The target was ribonuclease HII (UniProt B0R6T4).

Target sequence: MARFGVDEAGKGPVLGSMFAAAVAGDPAAVPDGVADSKRLSADRRAELDDRVRASMRVGVAEVPVDRIDDPETDMNTLTVAAQADALGRVVADGMAGYVDAGDVNEQRFGRRVANRVAADVAVTAEHGADDEYDLVAAASIVAKVARDAHVDALAAAFDADIGSGYPSDSTTREFLAAYVREHGELPECARASWQTSRDALGAAEQSALDEF

Starting antibody Fv, numbered sequentially along each chain: VH: EVQLVESGGGLVKPGGSLRLSCAASSYVFSDAWMSWVRQAPGKGLEWVGRIKSKRDTETTDYAAPVQGRFTISRDDSKNTLYLQMNSLKTEDTAVYYCTTEWRQDSGYYFDWWGQGTLVTVSS VL: DVQMTQSPSSLSASVGDRVTITCRASQGISSALAWYQQRPGKAPNLLIWDASSLESGVPSRFSGSGSGTDFTLTISTLQPEDFATYYCQQANSFPLTFGQGTKVEIK

Structure prediction before any mutation:
């Protein structure tokens, strides 16, 4: 019986888009090795992504920086919308499945995702669902591969090493600091509403003041 | 289900200060928006202020009566919300609740509430 | 600020009665309205959000209706555990504001 799994990648980075992915099909068709996704190299994730796409139905949704920075929304609402958009590309009436909960209230998150999908689907939301359900683990891989490709494209566009795009990545922080120092503004790929971005702007302003 | 436990209430003189804490039992506390709501003895509910998640800019908003005197902060590493209350007045006497705030479309709602902690401001 | 006016301020009722509480906003808030129940000595509990959406675990005897400025909470068949104070809250804009409360007492 066909089921689905949904997850997202890139909720926490300061650079670039968030991605949601949905994987639908027979759970028995899920490629071996998706459960080990946390230990996989980028190349191994890409191989598994190819296999998932070959044997399953896949939907992907992107949430770009300008939506993430929109003060009229919030990350939990964006996560719901992204998961629902990805899921809506692959489901039909009567399907059931699991989503990785992106809000403190699992039941509310699941209802919000289901309510945004046109098809009549049964959504069960759980924290850590990618650790429990192979279809959610497969969705996690697809979302991470989409995020990785996005980061690679950004690095190429800026002709720079931008790191992972996460605030904890010193390469990412160094890229931001250098870009703001050189251009006087954040790169378009930076989430301006993130503290890391505000810190980079503040440090550049202070350095300019100190030169007086 | 999220469990919220307030602490730090007590008796304080006008002009004094007090810091309230709200401990949360959720691994996803860092994604939560949080509010403080108070209730004077025998009175209704009054929103005090809120703090968004770090990812949603950690923006704070305060009700006019407490603006400039109260400060909301959070420590996501400890799953703890704080309310620093300075220049306390007798009209600040209330039970203070921490609550999770969530948004649907343009609406803001409070789904989980702590048990409250009593603050008494009296000479 | 949006002012919320509840009516009545208190009422006495018997188990089995149909109870209606109204809430009026000083300006339009669309459907952004919540209802809370507070039993004596306890924290409030969310009953209804978005004017008519029932929170998980809330009995179906509770219902909400209205939009714009006028809203109603109805308890179709009052039960012993329903004797409490009920608050509406406008959810549309900051500062978030509550009605003054409606105390439902046993007759």
């Amino acid at each position: 019986m066909a089921r689905f799994g949904v997850d997202e990648a890139g909720k926490g980075p300061v650079l670039g888009s968030m991605f949601a992915a949905a994987v639908a099909g027979d759970p028995a068709a899920v490629p071996d090795g998706v459960a080990d996704s946390k230990r996989l190299s980028a190349d191994r994730r890409a191989e598994l992504d190819d296999r998932v796409r070959a044997s399953m139905r896949v939907g992907v949704a992107e949430v770009p920086v300008d939506r993430i920075d929109d003060p009229e929304t919030d990350m939990n609402t964006l996560t719901v919308a992204a998961q629902a958009d990805a899921l809506g590309r692959v489901v039909a009436d009567g399907m059931a499945g699991y989503v990785d909960a992106g809000d403190v209230n699992e039941q509310r998150f699941g209802r919000r995702v289901a309510n945004r999908v046109a098809a009549d689907v049964a959504v069960t939301a759980e924290h850590g669902a990618d650790d429990e359900y192979d279809l959610v683990a497969a969705a996690s891989i697809v979302a991470k591969v989409a995020r990785d490709a996005h980061v690679d494209a950004l690095a190429a566009a800026f002709d720079a090493d931008i790191g992972s795009g996460y605030p904890s990545d010193s390469t990412t922080r160094e890229f931001l600091a250098a870009y703001v120092r050189e251009h006087g503004e954040l790169p378009e790929c930076a989430r301006a509403s993130w503290q890391t971005s505000r810190d980079a702007l503040g440090a550049a302003e202070q350095s300019a003041l100190d030169e007086f | 289900e999220v469990q919220l436990v307030e602490s730090g209430g007590g008796l304080v003189k006008p002009g004094g200060s007090l810091r309230l804490s709200c401990a949360a039992s959720s691994y996803v506390f860092s994604d939560a928006w949080m509010s403080w709501v108070r209730q004077a003895p025998g009175k209704g509910l009054e929103w005090v202020g809120r703090i968004k998640s770090k990812r949603d800019t950690e923006t704070t908003d305060y009700a006019a009566p407490v603006q400039g005197r109260f400060t909301i902060s959070r420590d996501d590493s400890k799953n703890t919300l704080y309310l620093q209350m300075n220049s306390l007045k007798t009209e600040d006497t209330a039970v203070y609740y921490c609550t999770t705030e969530w948004r649907q479309d343009s609406g803001y709602y409070f789904d989980w509430w702590g048990q409250g902690t009593l603050v008494t401001v009296s000479s | 600020d949006v002012q919320m006016t509840q009516s009545p301020s208190s009422l006495s009722a018997s188990v089995g009665d149909r109870v209606t509480i109204t809430c009026r906003a000083s300006q339009g808030i669309s459907s952004a309205l919540a209802w809370y129940q507070q039993r004596p000595g306890k924290a409030p509990n969310l009953l209804i959000w978005d004017a008519s959406s029932l929170e998980s675990g809330v009995p179906s005897r509770f219902s909400g209706s209205g939009s714009g400025t006028d809203f109603t909470l109805t308890i179709s068949t009052l039960q012993p555990e329903d004797f409490a104070t009920y608050y509406c809250q406008q959810a549309n804009s900051f500062p978030l504001t509550f009605g003054q409360g409606t105390k439902v007492e046993i007759k």

All structures and effects on binding described here were computational predictions, and none was measured.

## Mutant 1: heavy Asp105

Heavy aspartate 105, a CDR-H3 residue that only grazed target Arg116, was mutated to serine. The mutation was predicted to be damaging, and the starting design remained the parent. The mutant could not be placed reliably on the target. So faint an original contact explained little, although a negative charge may have been useful near this arginine-rich surface.

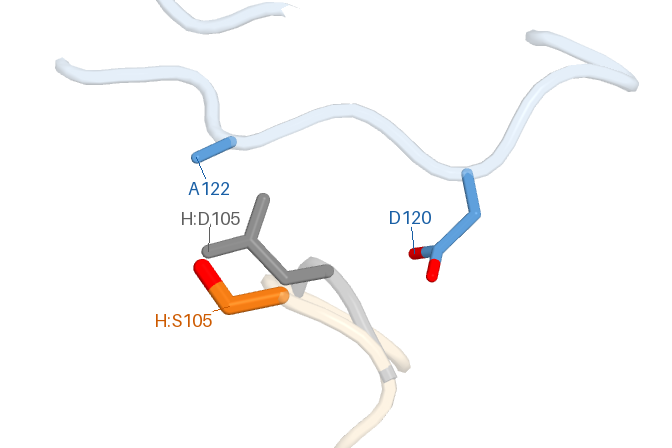
Heavy aspartate 105 (gray) to serine (orange), with the parent overlaid on the mutant's pose and target Asp120 and Ala122 in blue. Here and below, any dashes link polar atoms that lie close in one sampled model; the discussion ignores those that don't recur across predictions.

## Mutant 2: heavy Gln104

Heavy glutamine 104 in CDR-H3, which hydrogen-bonded to target Arg112, was changed to histidine. Predicted affinity was lower, and the parent was kept. The modelled complex was too uncertain for new contacts to be assigned. A less flexible ring may have been unable to meet the arginine as the glutamine amide had.

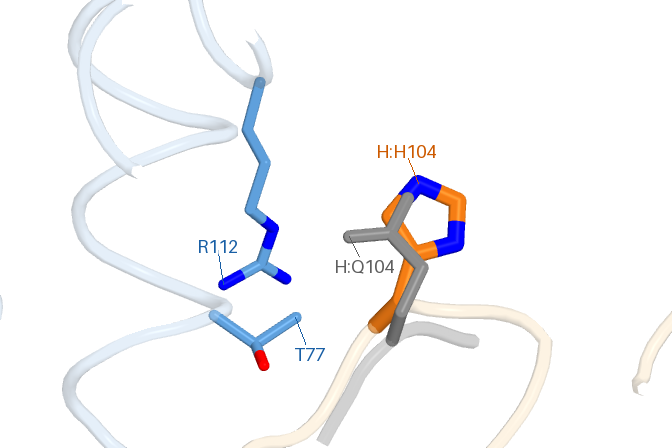
Heavy glutamine 104 to histidine, shown with target Thr77 and Arg112.

## Mutant 3: heavy Trp112

At the end of CDR-H3, heavy tryptophan 112 lay against target Val104 and Asn105 and was mutated to histidine. The mutant ranked about level with the parent and was not carried forward. Its binding geometry was unresolved, so the tie gave little assurance that histidine could make the same contacts.

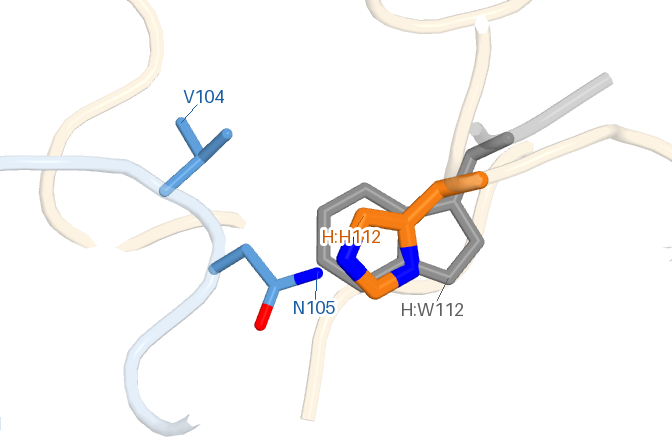
Heavy tryptophan 112 to histidine, shown with target Val104 and Asn105.

## Mutant 4: heavy Trp112

Heavy tryptophan 112, still resting on target Val104 and Asn105, was next mutated to tyrosine. This mutant was predicted to bind more tightly and became the parent. Tyrosine touched the same two residues, so the contacts did not account for the gain. Its smaller aromatic ring may simply have fitted this target loop more comfortably.

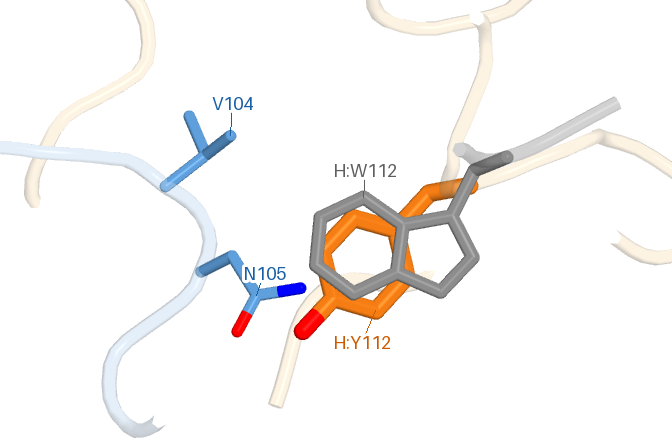
Heavy tryptophan 112 to tyrosine, shown with target Val104 and Asn105.

## Mutant 5: heavy Thr57

Heavy threonine 57 in CDR-H2, which touched target Ser193, was changed to valine. The mutation was expected to hurt binding and was dropped. Valine contacted target Ser193 and Trp194, while distant parts of the interface shifted. Heavy Arg103, light Leu54 and light Glu55 gained contacts, but heavy Val2, heavy Tyr27 and light Ser56 lost theirs with target Val104, His127 and Gln107, respectively. Since valine resembles threonine in shape, the cost may have come from the missing hydroxyl or from this wider rearrangement.

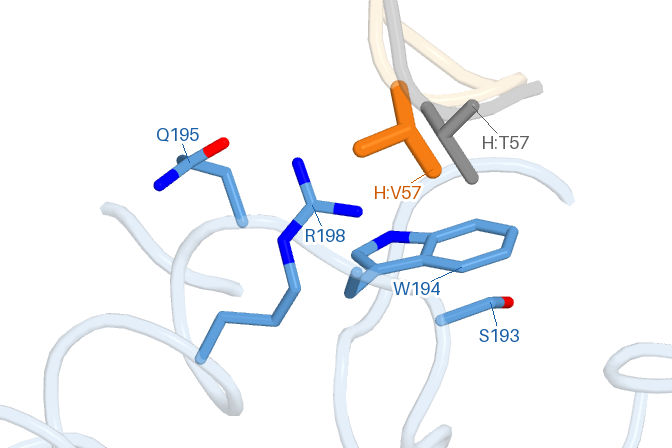
Heavy threonine 57 to valine, shown with target Ser193, Trp194, Gln195 and Arg198.

## Mutant 6: heavy Val28

In CDR-H1, heavy valine 28 sat against target Val104 and His127 and was mutated to serine. Predicted affinity was higher, and this mutant became the parent. Serine stayed in contact with target Val104 and formed a hydrogen bond to target His127. It plausibly complemented the histidine better than a branched aliphatic side chain had.

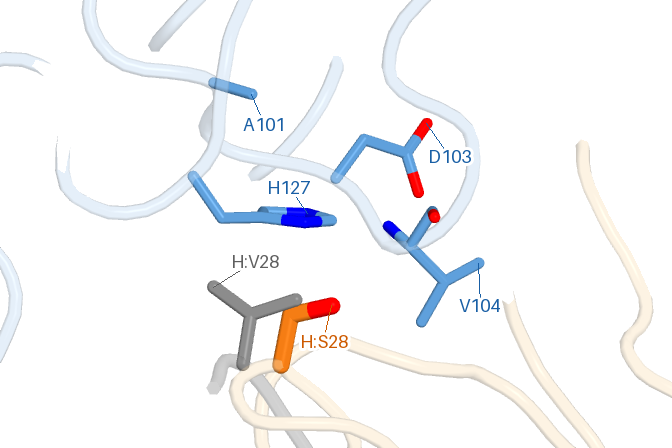
Heavy valine 28 to serine, shown with target Ala101, Asp103, Val104 and His127.

## Mutant 7: heavy Asp56

Heavy aspartate 56 in CDR-H2 was mutated to valine. The aspartate had touched target Met75 and the similarly charged Asp74, and had hydrogen-bonded to the backbone of that methionine. The mutant was predicted to bind far more weakly and was discarded. No dependable pose emerged. The backbone hydrogen bond, which a valine side chain cannot form, probably mattered more than any relief from charge repulsion.

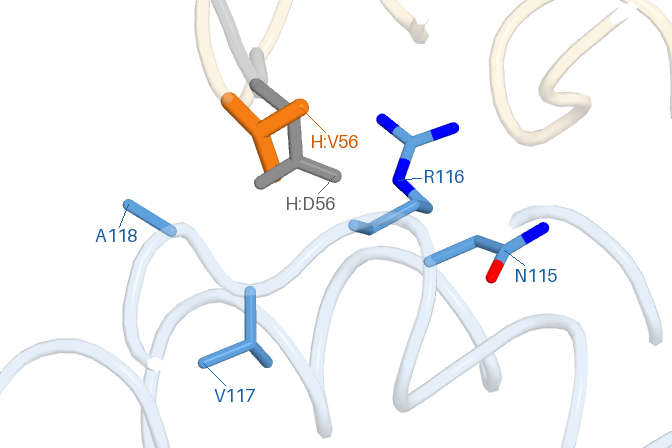
Heavy aspartate 56 to valine, with the parent overlaid on the mutant's pose and target Asn115, Arg116, Val117 and Ala118 drawn.

## Mutant 8: heavy Trp33

Heavy tryptophan 33 in CDR-H1, which leaned against target Asp74, was changed to lysine. The mutation was predicted to be severely damaging, and the parent was retained. Where the mutant would sit on the target was unclear. Lysine could in principle pair with the aspartate, but a flexible chain was probably a poor substitute for a broad ring that may also have supported the neighbouring antibody loops.

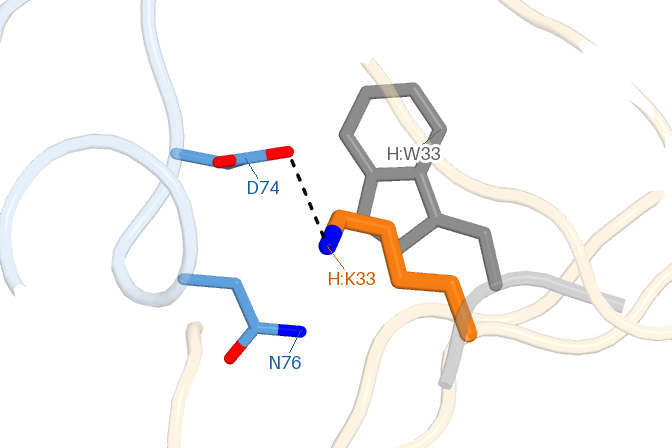
Heavy tryptophan 33 to lysine, shown with target Asp74 and Asn76.

## Mutant 9: heavy Gln104

Heavy glutamine 104, which in the current parent made only marginal contact with target Arg112, was mutated to glutamate. Predicted affinity was much higher, and the mutation was carried forward. Glutamate formed salt bridges with target Arg111 and Arg112 and lay against the latter, while light framework Trp49 gained contact with target Arg111. The likely reason was charge complementarity: glutamate kept the reach of glutamine and offered this basic helix a negative charge that neither glutamine nor histidine supplied.

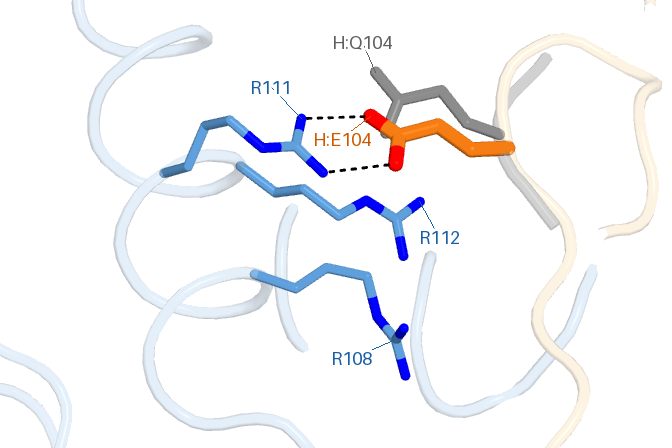
Heavy glutamine 104 to glutamate, shown with target Arg108, Arg111 and Arg112.

## Mutant 10: heavy Arg55

Heavy arginine 55 in CDR-H2, in contact with target Lys11, Met75 and Trp194, was changed to valine. The mutation was predicted to be tolerated, with no clear benefit, and was not kept. Valine touched the same residues, although heavy Val2 lost contact with target Val104. This suggested that the arginine had contributed mainly packing and that its charge was dispensable.

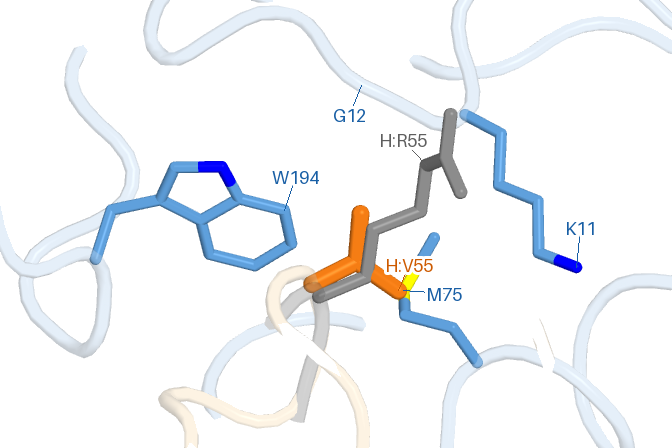
Heavy arginine 55 to valine, shown with target Lys11, Gly12, Met75 and Trp194.

## Mutant 11: heavy Thr57

Heavy threonine 57, still adjoining target Ser193, was mutated to tyrosine. The mutant ranked slightly lower, leaving the parent in place. Tyrosine lay against target Ser193 and hydrogen-bonded both to it and to the backbone of target Asp69. Heavy Arg55 gained a hydrogen bond to the target Lys11 backbone, and heavy Thr100 and Tyr112 came against target Val104. These added contacts did not explain the small decline; accommodating the larger ring may have carried an offsetting cost.

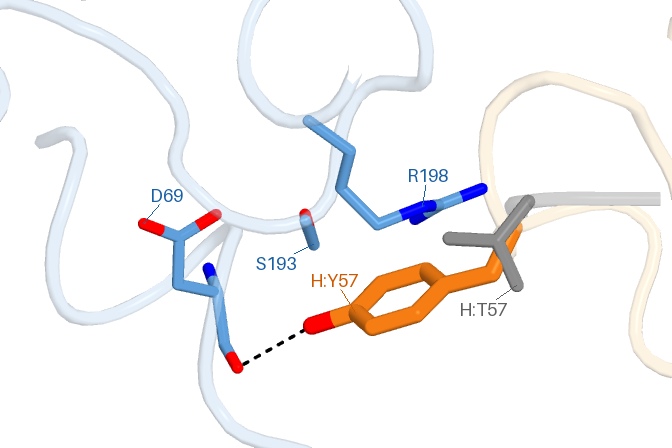
Heavy threonine 57 to tyrosine, shown with target Asp69, Ser193 and Arg198.

## Mutant 12: heavy Arg55

Heavy arginine 55, lying among target Lys11, Met75 and Trp194, was changed to tyrosine. The mutation was predicted to be advantageous and was incorporated into the parent. Tyrosine kept the contacts with target Lys11 and Met75 and met Gly12 in place of Trp194, while heavy Thr100 gained contact with target Val104. Because valine had also removed the positive charge without helping, the benefit more likely came from the fit of the aromatic ring.

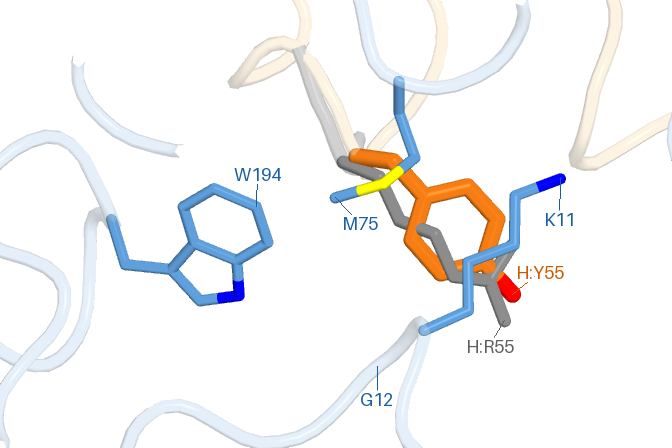
Heavy arginine 55 to tyrosine, shown with target Lys11, Gly12, Met75 and Trp194.

## Mutant 13: heavy Ser28

Heavy serine 28, by now hydrogen-bonded to target His127 and the backbone of target Asp103, was mutated to phenylalanine. Predicted affinity was essentially unchanged, and serine was retained. The ring rested on target His127 without either hydrogen bond. Heavy Arg103 gained a salt bridge with target Glu72 and light Ser56 a hydrogen bond to target Gln107, whereas heavy Tyr27 and Thr100 lost their packing contacts. Gains and losses apparently balanced, suggesting that aromatic contact was another way to engage the histidine.

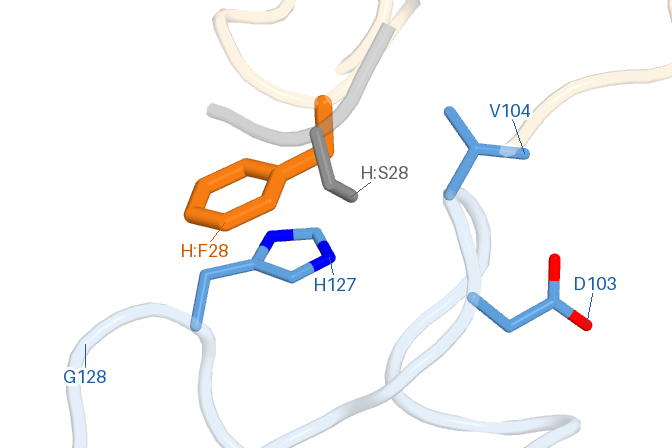
Heavy serine 28 to phenylalanine, shown with target Asp103, Val104, His127 and Gly128.

## Mutant 14: heavy Asp111

Heavy aspartate 111 in CDR-H3, which formed a hydrogen bond to target Asn105 and a salt bridge with target Arg108, was changed to glutamate. The mutant ranked about the same and was not adopted. Glutamate preserved both interactions and also packed against the asparagine. Elsewhere, heavy Ser28, Thr57 and Arg103 added contacts, while heavy Val2, Ala32 and Thr100 no longer touched target Val104. An acidic side chain of either length appeared to serve.

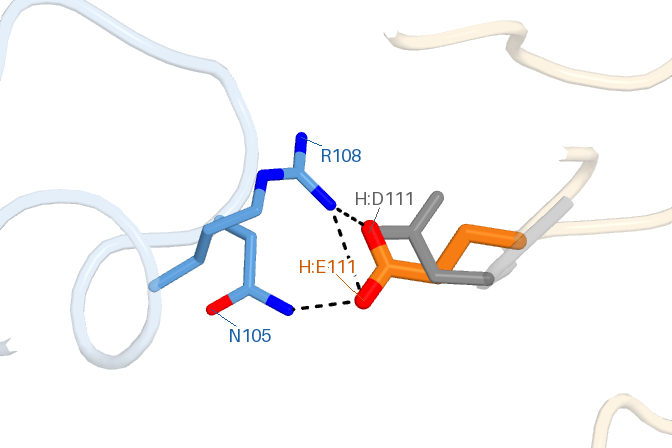
Heavy aspartate 111 to glutamate, shown with target Asn105 and Arg108.

## Overall ranking

Mutant 12 was the best design and was predicted to bind far more tightly than the starting antibody. Its mutations were all in the heavy chain: valine 28 to serine, arginine 55 to tyrosine, glutamine 104 to glutamate and tryptophan 112 to tyrosine. Its interface was modelled with confidence.

Sequence of mutant 12: VH: EVQLVESGGGLVKPGGSLRLSCAASSYSFSDAWMSWVRQAPGKGLEWVGRIKSKYDTETTDYAAPVQGRFTISRDDSKNTLYLQMNSLKTEDTAVYYCTTEWREDSGYYFDYWGQGTLVTVSS VL: DVQMTQSPSSLSASVGDRVTITCRASQGISSALAWYQQRPGKAPNLLIWDASSLESGVPSRFSGSGSGTDFTLTISTLQPEDFATYYCQQANSFPLTFGQGTKVEIK

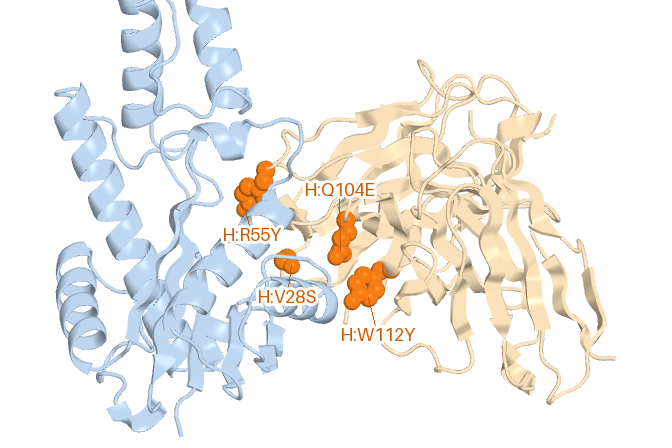
The whole complex of mutant 12 (pale orange) with the target (pale blue), with side chains that differ from the starting design as orange spheres.

## What the predictions favored

The predictions favored acidic CDR-H3 residues facing the target's arginine-rich helix. Glutamate at heavy 104, pairing with target Arg111 and Arg112, gave the largest predicted gain, and either acid at heavy 111 served target Arg108, which heavy Trp102 also contacted. Against the target's loops, aromatic residues were preferred: tryptophan at heavy 33 beside target Asp74, tyrosine at heavy 55 over target Lys11, Gly12 and Met75, and tyrosine at heavy 112 beside target Asn105. Aspartate at heavy 56 appeared to anchor the target Met75 backbone, and serine or phenylalanine at heavy 28 suited target His127.

The predictions weighed most strongly against lysine at heavy 33 and valine at heavy 56, although both might have seemed better charge matches for target Asp74. They also disfavored histidine at heavy 104, serine at heavy 105, and replacing heavy Thr57 with valine or, slightly, with tyrosine, whose extra contacts brought no higher predicted affinity.